Binding the DnaA N-terminal domain with a minibinder

The binder covers a surface of helices, loops and a short piece of strand, where aromatic and aliphatic side chains lie among charged ones. The target is a DnaA N-terminal domain-containing protein from Actinomycetota, and the 94-residue minibinder meets it with its third and fourth helices. All structures and binding outcomes here are computed, and none is measured.

Target sequence: MPAELTLAELRQRWNEVLNLVESRDRVVWIAYFDARLESFENGRLALDFRDSNKLATGHDYQEARLRHRSLLQSAIFDVFGHSVVVVEK

Starting binder: SITFKELMKKYRKRLERAHRSGNAREEGISVLSEFLEELKELRKRDKEKAPIISFVLSIAYSARNRVKSMSEAGARNRLRKFIRFLSRMMDFAN

Computed backbone of the complex, before any changes:
Amino acid sequence: MPAELTLAELRQRWNEVLNLVESRDRVVWIAYFDARLESFENGRLALDFRDSNKLATGHDYQEARLRHRSLLQSAIFDVFGHSVVVVEK
Amino acid sequence: SITFKELMKKYRKRLERAHRSGNAREEGISVLSEFLEELKELRKRDKEKAPIISFVLSIAYSARNRVKSMSEAGARNRLRKFIRFLSRMMDFAN
Repeated sequence: MPAELTLAELRQRWNEVLNLVESRDRVVWIAYFDARLESFENGRLALDFRDSNKLATGHDYQEARLRHRSLLQSAIFDVFGHSVVVVEK
Repeated sequence: SITFKELMKKYRKRLERAHRSGNAREEGISVLSEFLEELKELRKRDKEKAPIISFVLSIAYSARNRVKSMSEAGARNRLRKFIRFLSRMMDFAN
């Protein structure tokens, strides 16, 4: 069990997190699968939607991302054993 | 004229073929480019669905840009994720 979780470790195993999310709630997977992991500092994981958000106008997909953040955080905990706070940019 | 769901089904099939080919990166870029053009045209015709069409368009645009910057293996993996996305969008859409 690592002493400290890093951004590199999060990126390396991020597909495991996404696979858990998909198995639990496919709507939440739709909200998060295209995110980039921008930074991880002080327990705060910043997700970047720059590539998709620049063109998107629909409210339903953004609302799903905002409402289902706790499910993503639970999946991260199950893969890594660490609680993180997800911040969406 | 083609519906939004029918358009997604058409392009999921074409992307699945590209994904399985020996030239997935190159074929995937070509198919995604055509998909982007057809999505833009459908958005003009279907004002009611324009917001959700715009969302799919932004994700397709992101997928093509990422595939262009990847190795063949990376591109193949990104195409698979986009195909999954289309499947989930079709489960969502009426």

Each step mutates the current lead, the best design so far, which at first is the starting binder.

Problem: Binder R78, in helix 4, forms a salt bridge with target D34. If the current lead acquires R78L, which way does binding move?

Solution: Sharply downward, by prediction. The variant has no reliable pose, but leucine plainly cannot pair with the aspartate, which is the likely cause.

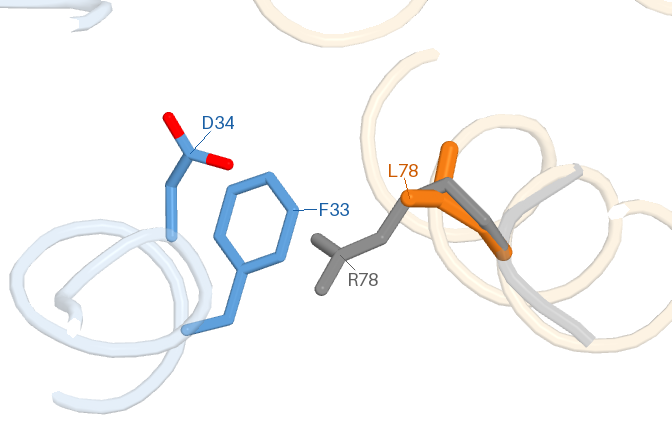
R78L beside target F33 and D34, with the old side chain gray, the new one orange and the target's residues blue. The close-ups each come from a single predicted structure, whose polar contacts are dashed; the text goes by what most predictions agree on, which may be fewer bonds.

Problem: Binder S62, in helix 3, hydrogen bonds to target D34 and rests against target D51. Does S62H improve on the current lead?

Solution: No, predicted binding declines steeply. Its placement is uncertain; a histidine ring may be too large for the serine's space beside the aspartates.

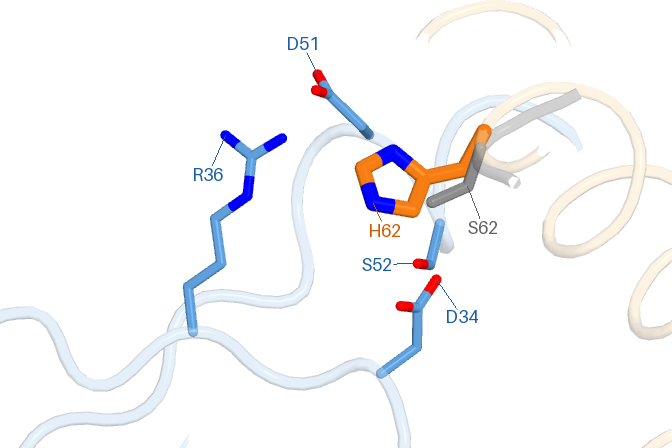
S62H with target D34, R36, D51 and S52.

Problem: Binder R66, in helix 3, forms salt bridges with target D34 and D51, hydrogen bonds to the D34 backbone and lies against the like-charged target R36. Binder M89, in helix 4, touches target I30. Would R66G with M89Q compromise the hold?

Solution: Yes, severely in the prediction, and no clear pose emerges. Glycine removes the charge and may loosen the helix, while glutamine puts a polar group by isoleucine. Either could be responsible.

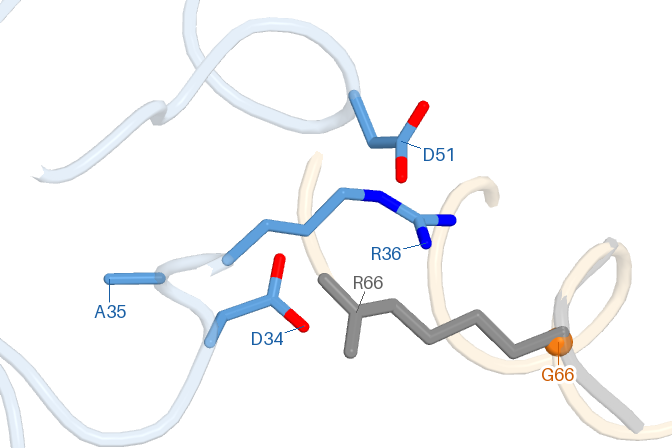
R66G near target D34, R36 and D51.

Problem: Binder R78 pairs with target D34, and binder F85, also in helix 4, sits against target W29 and F33. R78V with F85I would impair recognition. True?

Solution: True, modelled recognition suffers greatly. The new contacts are unknown, and losing the charge pair, the aromatic packing or both could explain the drop.

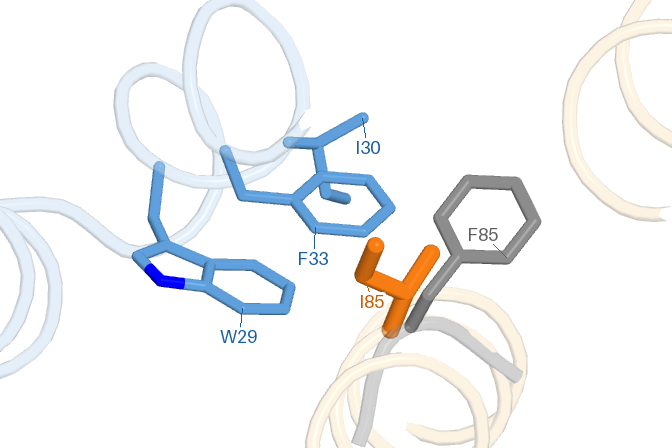
F85I facing target W29, I30 and F33.

Problem: In helix 3, binder F55 nestles against target I30 and Y61, while binder L57 grazes target L55. Is binding gained or reduced with F55R plus L57Q?

Solution: Reduced, the model predicts, with no dependable pose. Both mutations trade a hydrophobic side chain for a polar one, probably a poor match for these largely nonpolar partners.

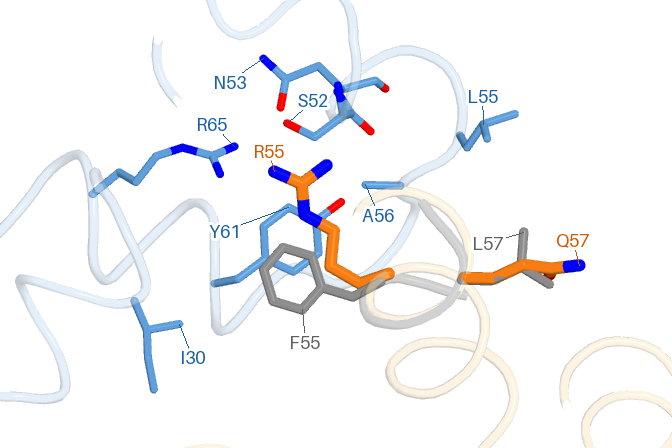
F55R and L57Q with target I30, L55 and Y61.

Problem: Binder S58, in helix 3, hydrogen bonds to the backbone of target S52 and fits against target S52, L55 and A56. Suppose the current lead takes S58N: where does binding go?

Solution: Downward, according to the computation. The pose is unresolved, but the longer asparagine may crowd this stretch of the target.

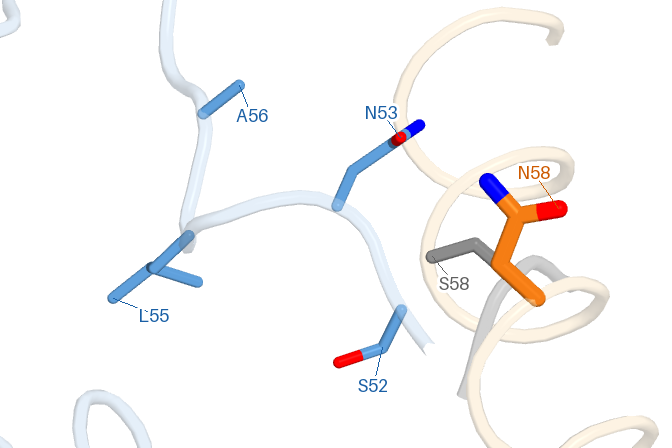
S58N beside target S52, L55 and A56.

Problem: Binder L57 brushes target L55, and binder R66 pairs with target D34 and D51. Compared with the current lead, does the version with L57K and R66P bind better?

Solution: No, it is predicted to bind far worse and cannot be placed reliably. Proline removes the salt bridges and probably distorts helix 3, though the lysine may contribute too.

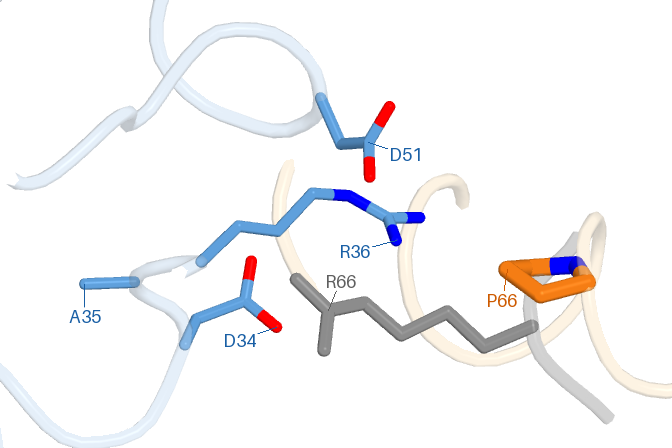
R66P with target D34, R36 and D51.

Problem: Binder F55 contacts target I30 and Y61, and binder S58 contacts target S52, L55 and A56. Would F55W with S58Y loosen the binder's hold?

Solution: Yes, a weaker hold is expected. No trustworthy pose shows why, but both side chains grow and may keep helix 3 from seating.

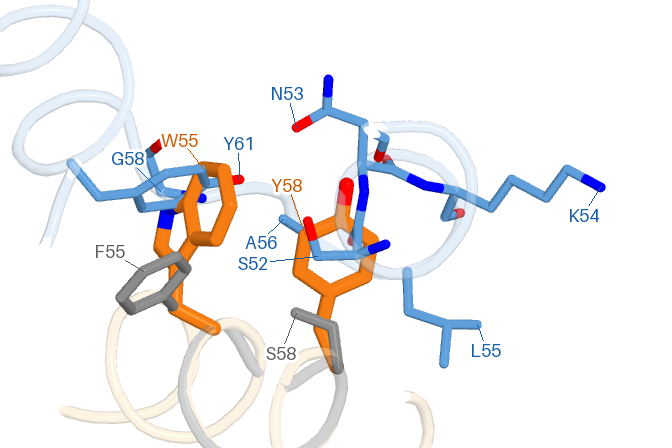
F55W and S58Y among target S52, L55, A56 and Y61.

Problem: Binder S54, in helix 3, has no lasting target contact. Binder K81, in helix 4, hydrogen bonds to target N15 and leans on target F33. S54I with K81E would impair recognition. True?

Solution: True, predicted recognition is impaired, and the pose is uncertain. The added bulk and the reversed charge are both candidates, and this step cannot separate them.

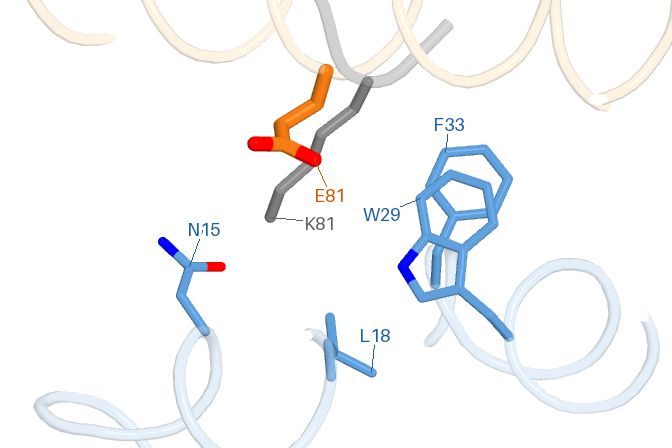
K81E near target N15, W29 and F33.

Problem: Binder F85 lies against the rings of target W29 and F33. Does F85K gain binding or reduce it?

Solution: It greatly reduces computed binding. The model settles on no pose, plausibly because a charged amine is costly to bury in this aromatic patch.

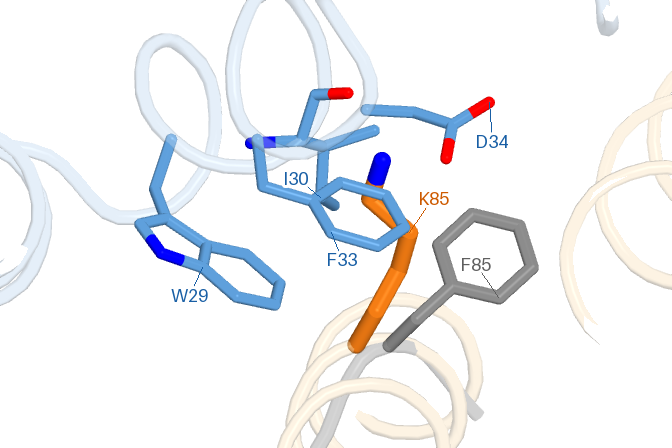
F85K facing target W29, I30 and F33.

Problem: Binder F55 touches target I30 and Y61. If the current lead acquires F55W alone, which way does binding move?

Solution: Downward, in the prediction, leaving the contacts unclear. Tryptophan is still aromatic, so its larger size or different shape is the likely trouble.

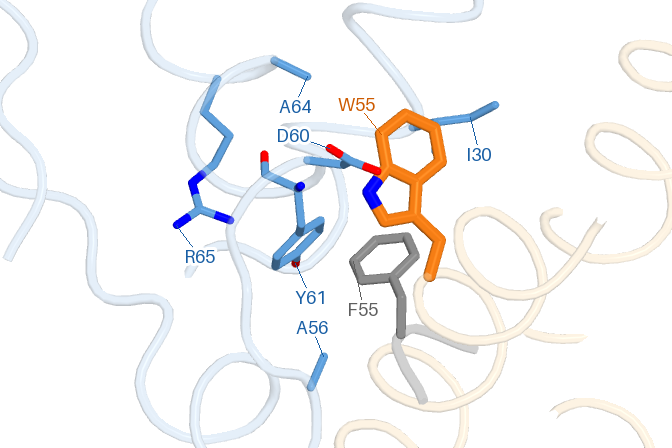
F55W with target I30, A56 and Y61.

Problem: Binder S58 sits against target S52, L55 and A56, hydrogen bonding to the S52 backbone. Does S58G bind better than the current lead?

Solution: Yes, predicted binding improves greatly, and this variant becomes the current lead. Glycine only skims target D51 and S52, but contacts appear elsewhere. Binder R43 hydrogen bonds to the backbone of target L55, the backbone of binder P51 hydrogen bonds to target Y61, and binder S54 meets target A56. Binder R66 loses its salt bridge to target D51. Removing the side chain probably lets helix 3 settle more snugly, which fits the poorer results for the variants with asparagine or tyrosine here.

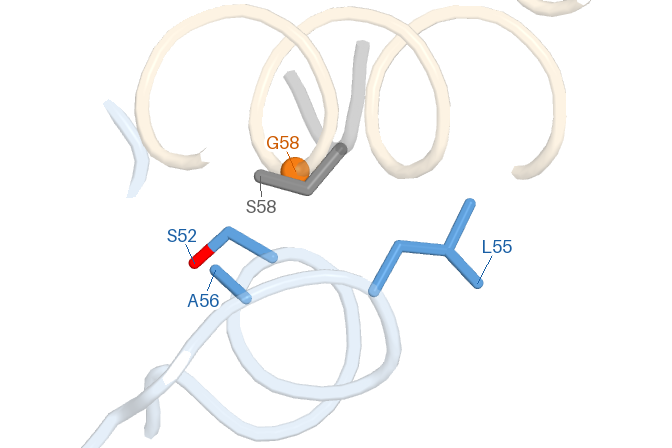
S58G beside target S52, L55 and A56.

Problem: Binder Y61, in helix 3, rests on target K54 and L55, and binder F92, in helix 4, on target V27. Would Y61F with F92Y compromise the hold?

Solution: Unlikely; the modelled hold stays about the same, and neither mutation is kept. Both rings retain their partners, suggesting that a hydroxyl matters little at either site.

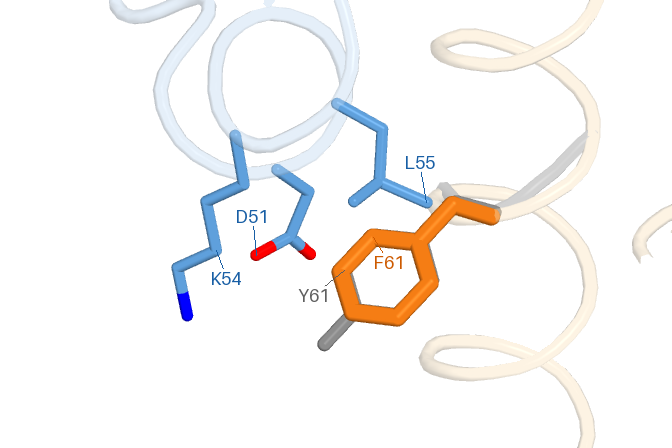
Binder Y61F near target D51, K54 and L55.

Problem: The backbone of binder P51, in helix 3, hydrogen bonds to target Y61. Binder R88, in helix 4, forms a salt bridge with target E22 and lies against target R26, W29 and I30. P51G with R88H would impair recognition. True?

Solution: Not true; recognition is predicted to improve, and both mutations join the current lead. Binder G51 keeps the backbone bond. Binder H88 hydrogen bonds to target E22 and packs against it, while still touching target R26, W29 and I30. Nearby, binder K81 now reaches target W29, binder F85 target I30, and binder F92 target R26. A compact, mostly neutral histidine may sit more easily beside the positive target R26, or glycine may let helix 3 adjust. Neither mutation can take the credit alone.

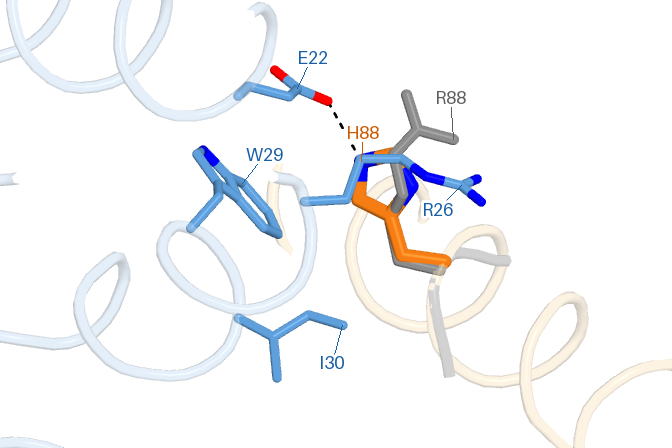
R88H among target E22, R26, W29 and I30.

Problem: Binder Y61 covers target K54 and L55. Is binding gained or reduced with Y61D?

Solution: Neither; predicted binding is about level, so the current lead stands. Aspartate touches only target L55, and binder R66 regains its salt bridge to target D51, perhaps offsetting the lost packing.

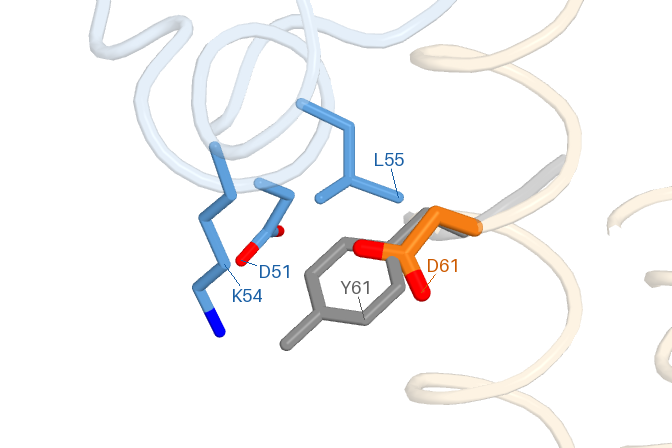
Binder Y61D near target D51, K54 and L55.

Problem: Binder S33, in helix 2, makes no consistent contact with the target. Where would binding move with S33E?

Solution: Probably nowhere; the prediction stays flat and the mutation is dropped. Glutamate also stays clear of the target, which likely explains this. Binder R84 stops packing against target E22, at no evident cost.

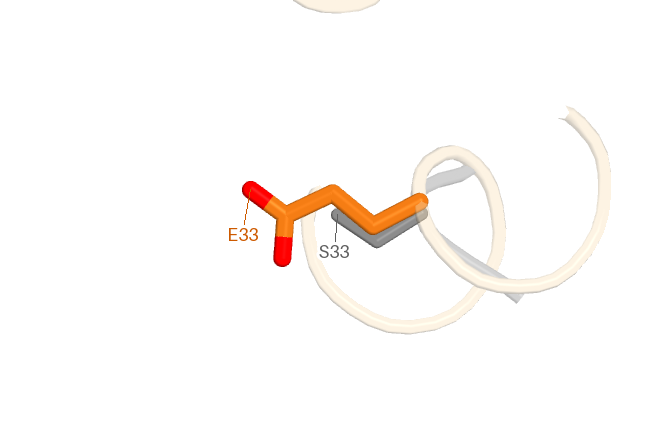
S33E, with no target residue close enough to draw.

Problem: Binder K81 hydrogen bonds to target N15 and lies along target W29 and F33. Does K81T improve on the current lead?

Solution: No, computed binding is on a par, and lysine stays. Threonine gives up the hydrogen bond but touches both rings, so that bond appears dispensable.

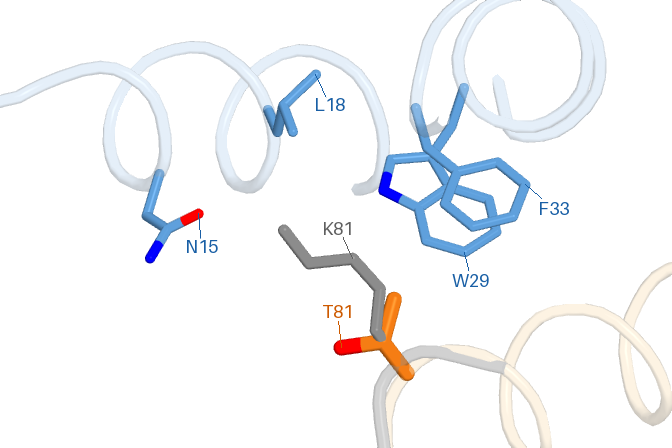
K81T with target N15, W29 and F33.

Problem: Binder M89 presses against target I30. Would M89L compromise the hold?

Solution: Unlikely; the predicted hold is much the same, and methionine remains. Leucine makes only glancing contact with target I30, binder S54 picks up target H59, and binder R84 loses its packing with target E22. These small shifts may cancel.

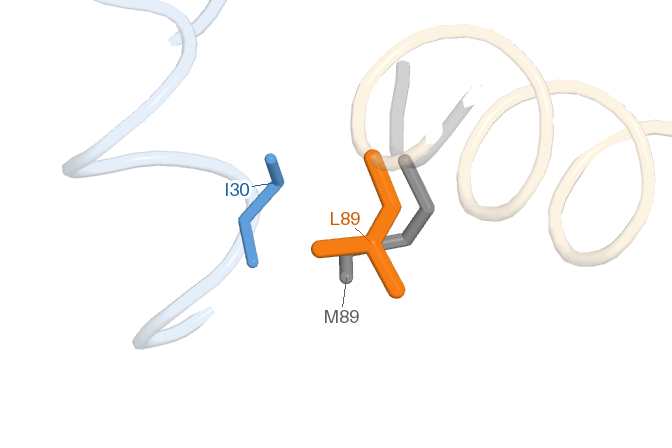
M89L next to target I30.

Problem: Binder L57 now rests against target L55. L57I would impair recognition. True?

Solution: Not true; modelled recognition holds steady, and the current lead is unchanged. Isoleucine keeps the contact, probably because it offers similar hydrophobic surface. Binder R84 trades its packing against target E22 for a hydrogen bond to target N19.

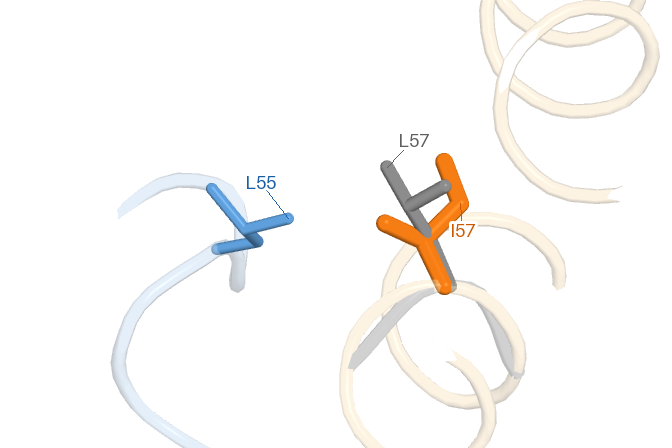
L57I next to target L55.

The best design of the series carries P51G, S58G and R88H. It is predicted to bind far better than the start, with a confidently modelled interface.

Final binder: SITFKELMKKYRKRLERAHRSGNAREEGISVLSEFLEELKELRKRDKEKAGIISFVLGIAYSARNRVKSMSEAGARNRLRKFIRFLSHMMDFAN

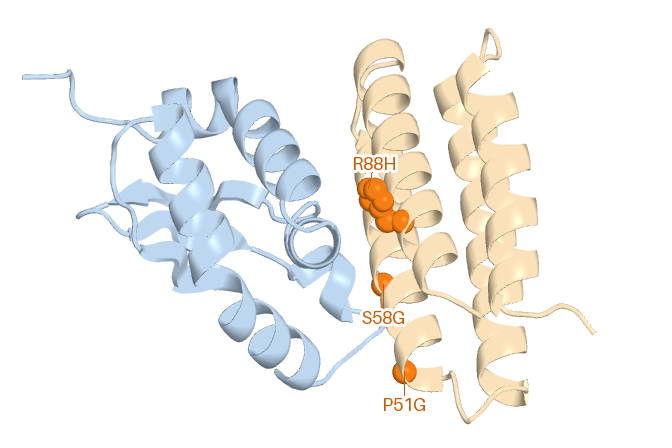
The whole final complex, with the target pale blue, the binder pale orange and the changes P51G, S58G and R88H marked by orange spheres.

The predictions favor a hydrophobic center, with binder F55, I59, F85, M89 and F92 covering target V27, W29, I30, F33 and Y61. Phenylalanine fares best among the residues tried at binder positions 55 and 85. Beside this center, they favor surrounding target D34 with binder arginines at 66 and 78 and a small hydrogen-bonding serine at 62. In the final model, binder R84 and H88 also engage target E22, and binder D91 pairs with target R26.

The clearest predicted gain comes from glycine at binder position 58, where helix 3 passes close to the target, and glycine at 51 together with histidine at 88 adds more. Binder positions 57, 61, 81, 89 and 92 tolerate some substitution without benefit. The predictions argue against added bulk at binder positions 55, 58 and 62, a charge at 85 and loss of the arginine at 78. Less certainly, since those mutations come paired with others, they also argue against glycine or proline at 66.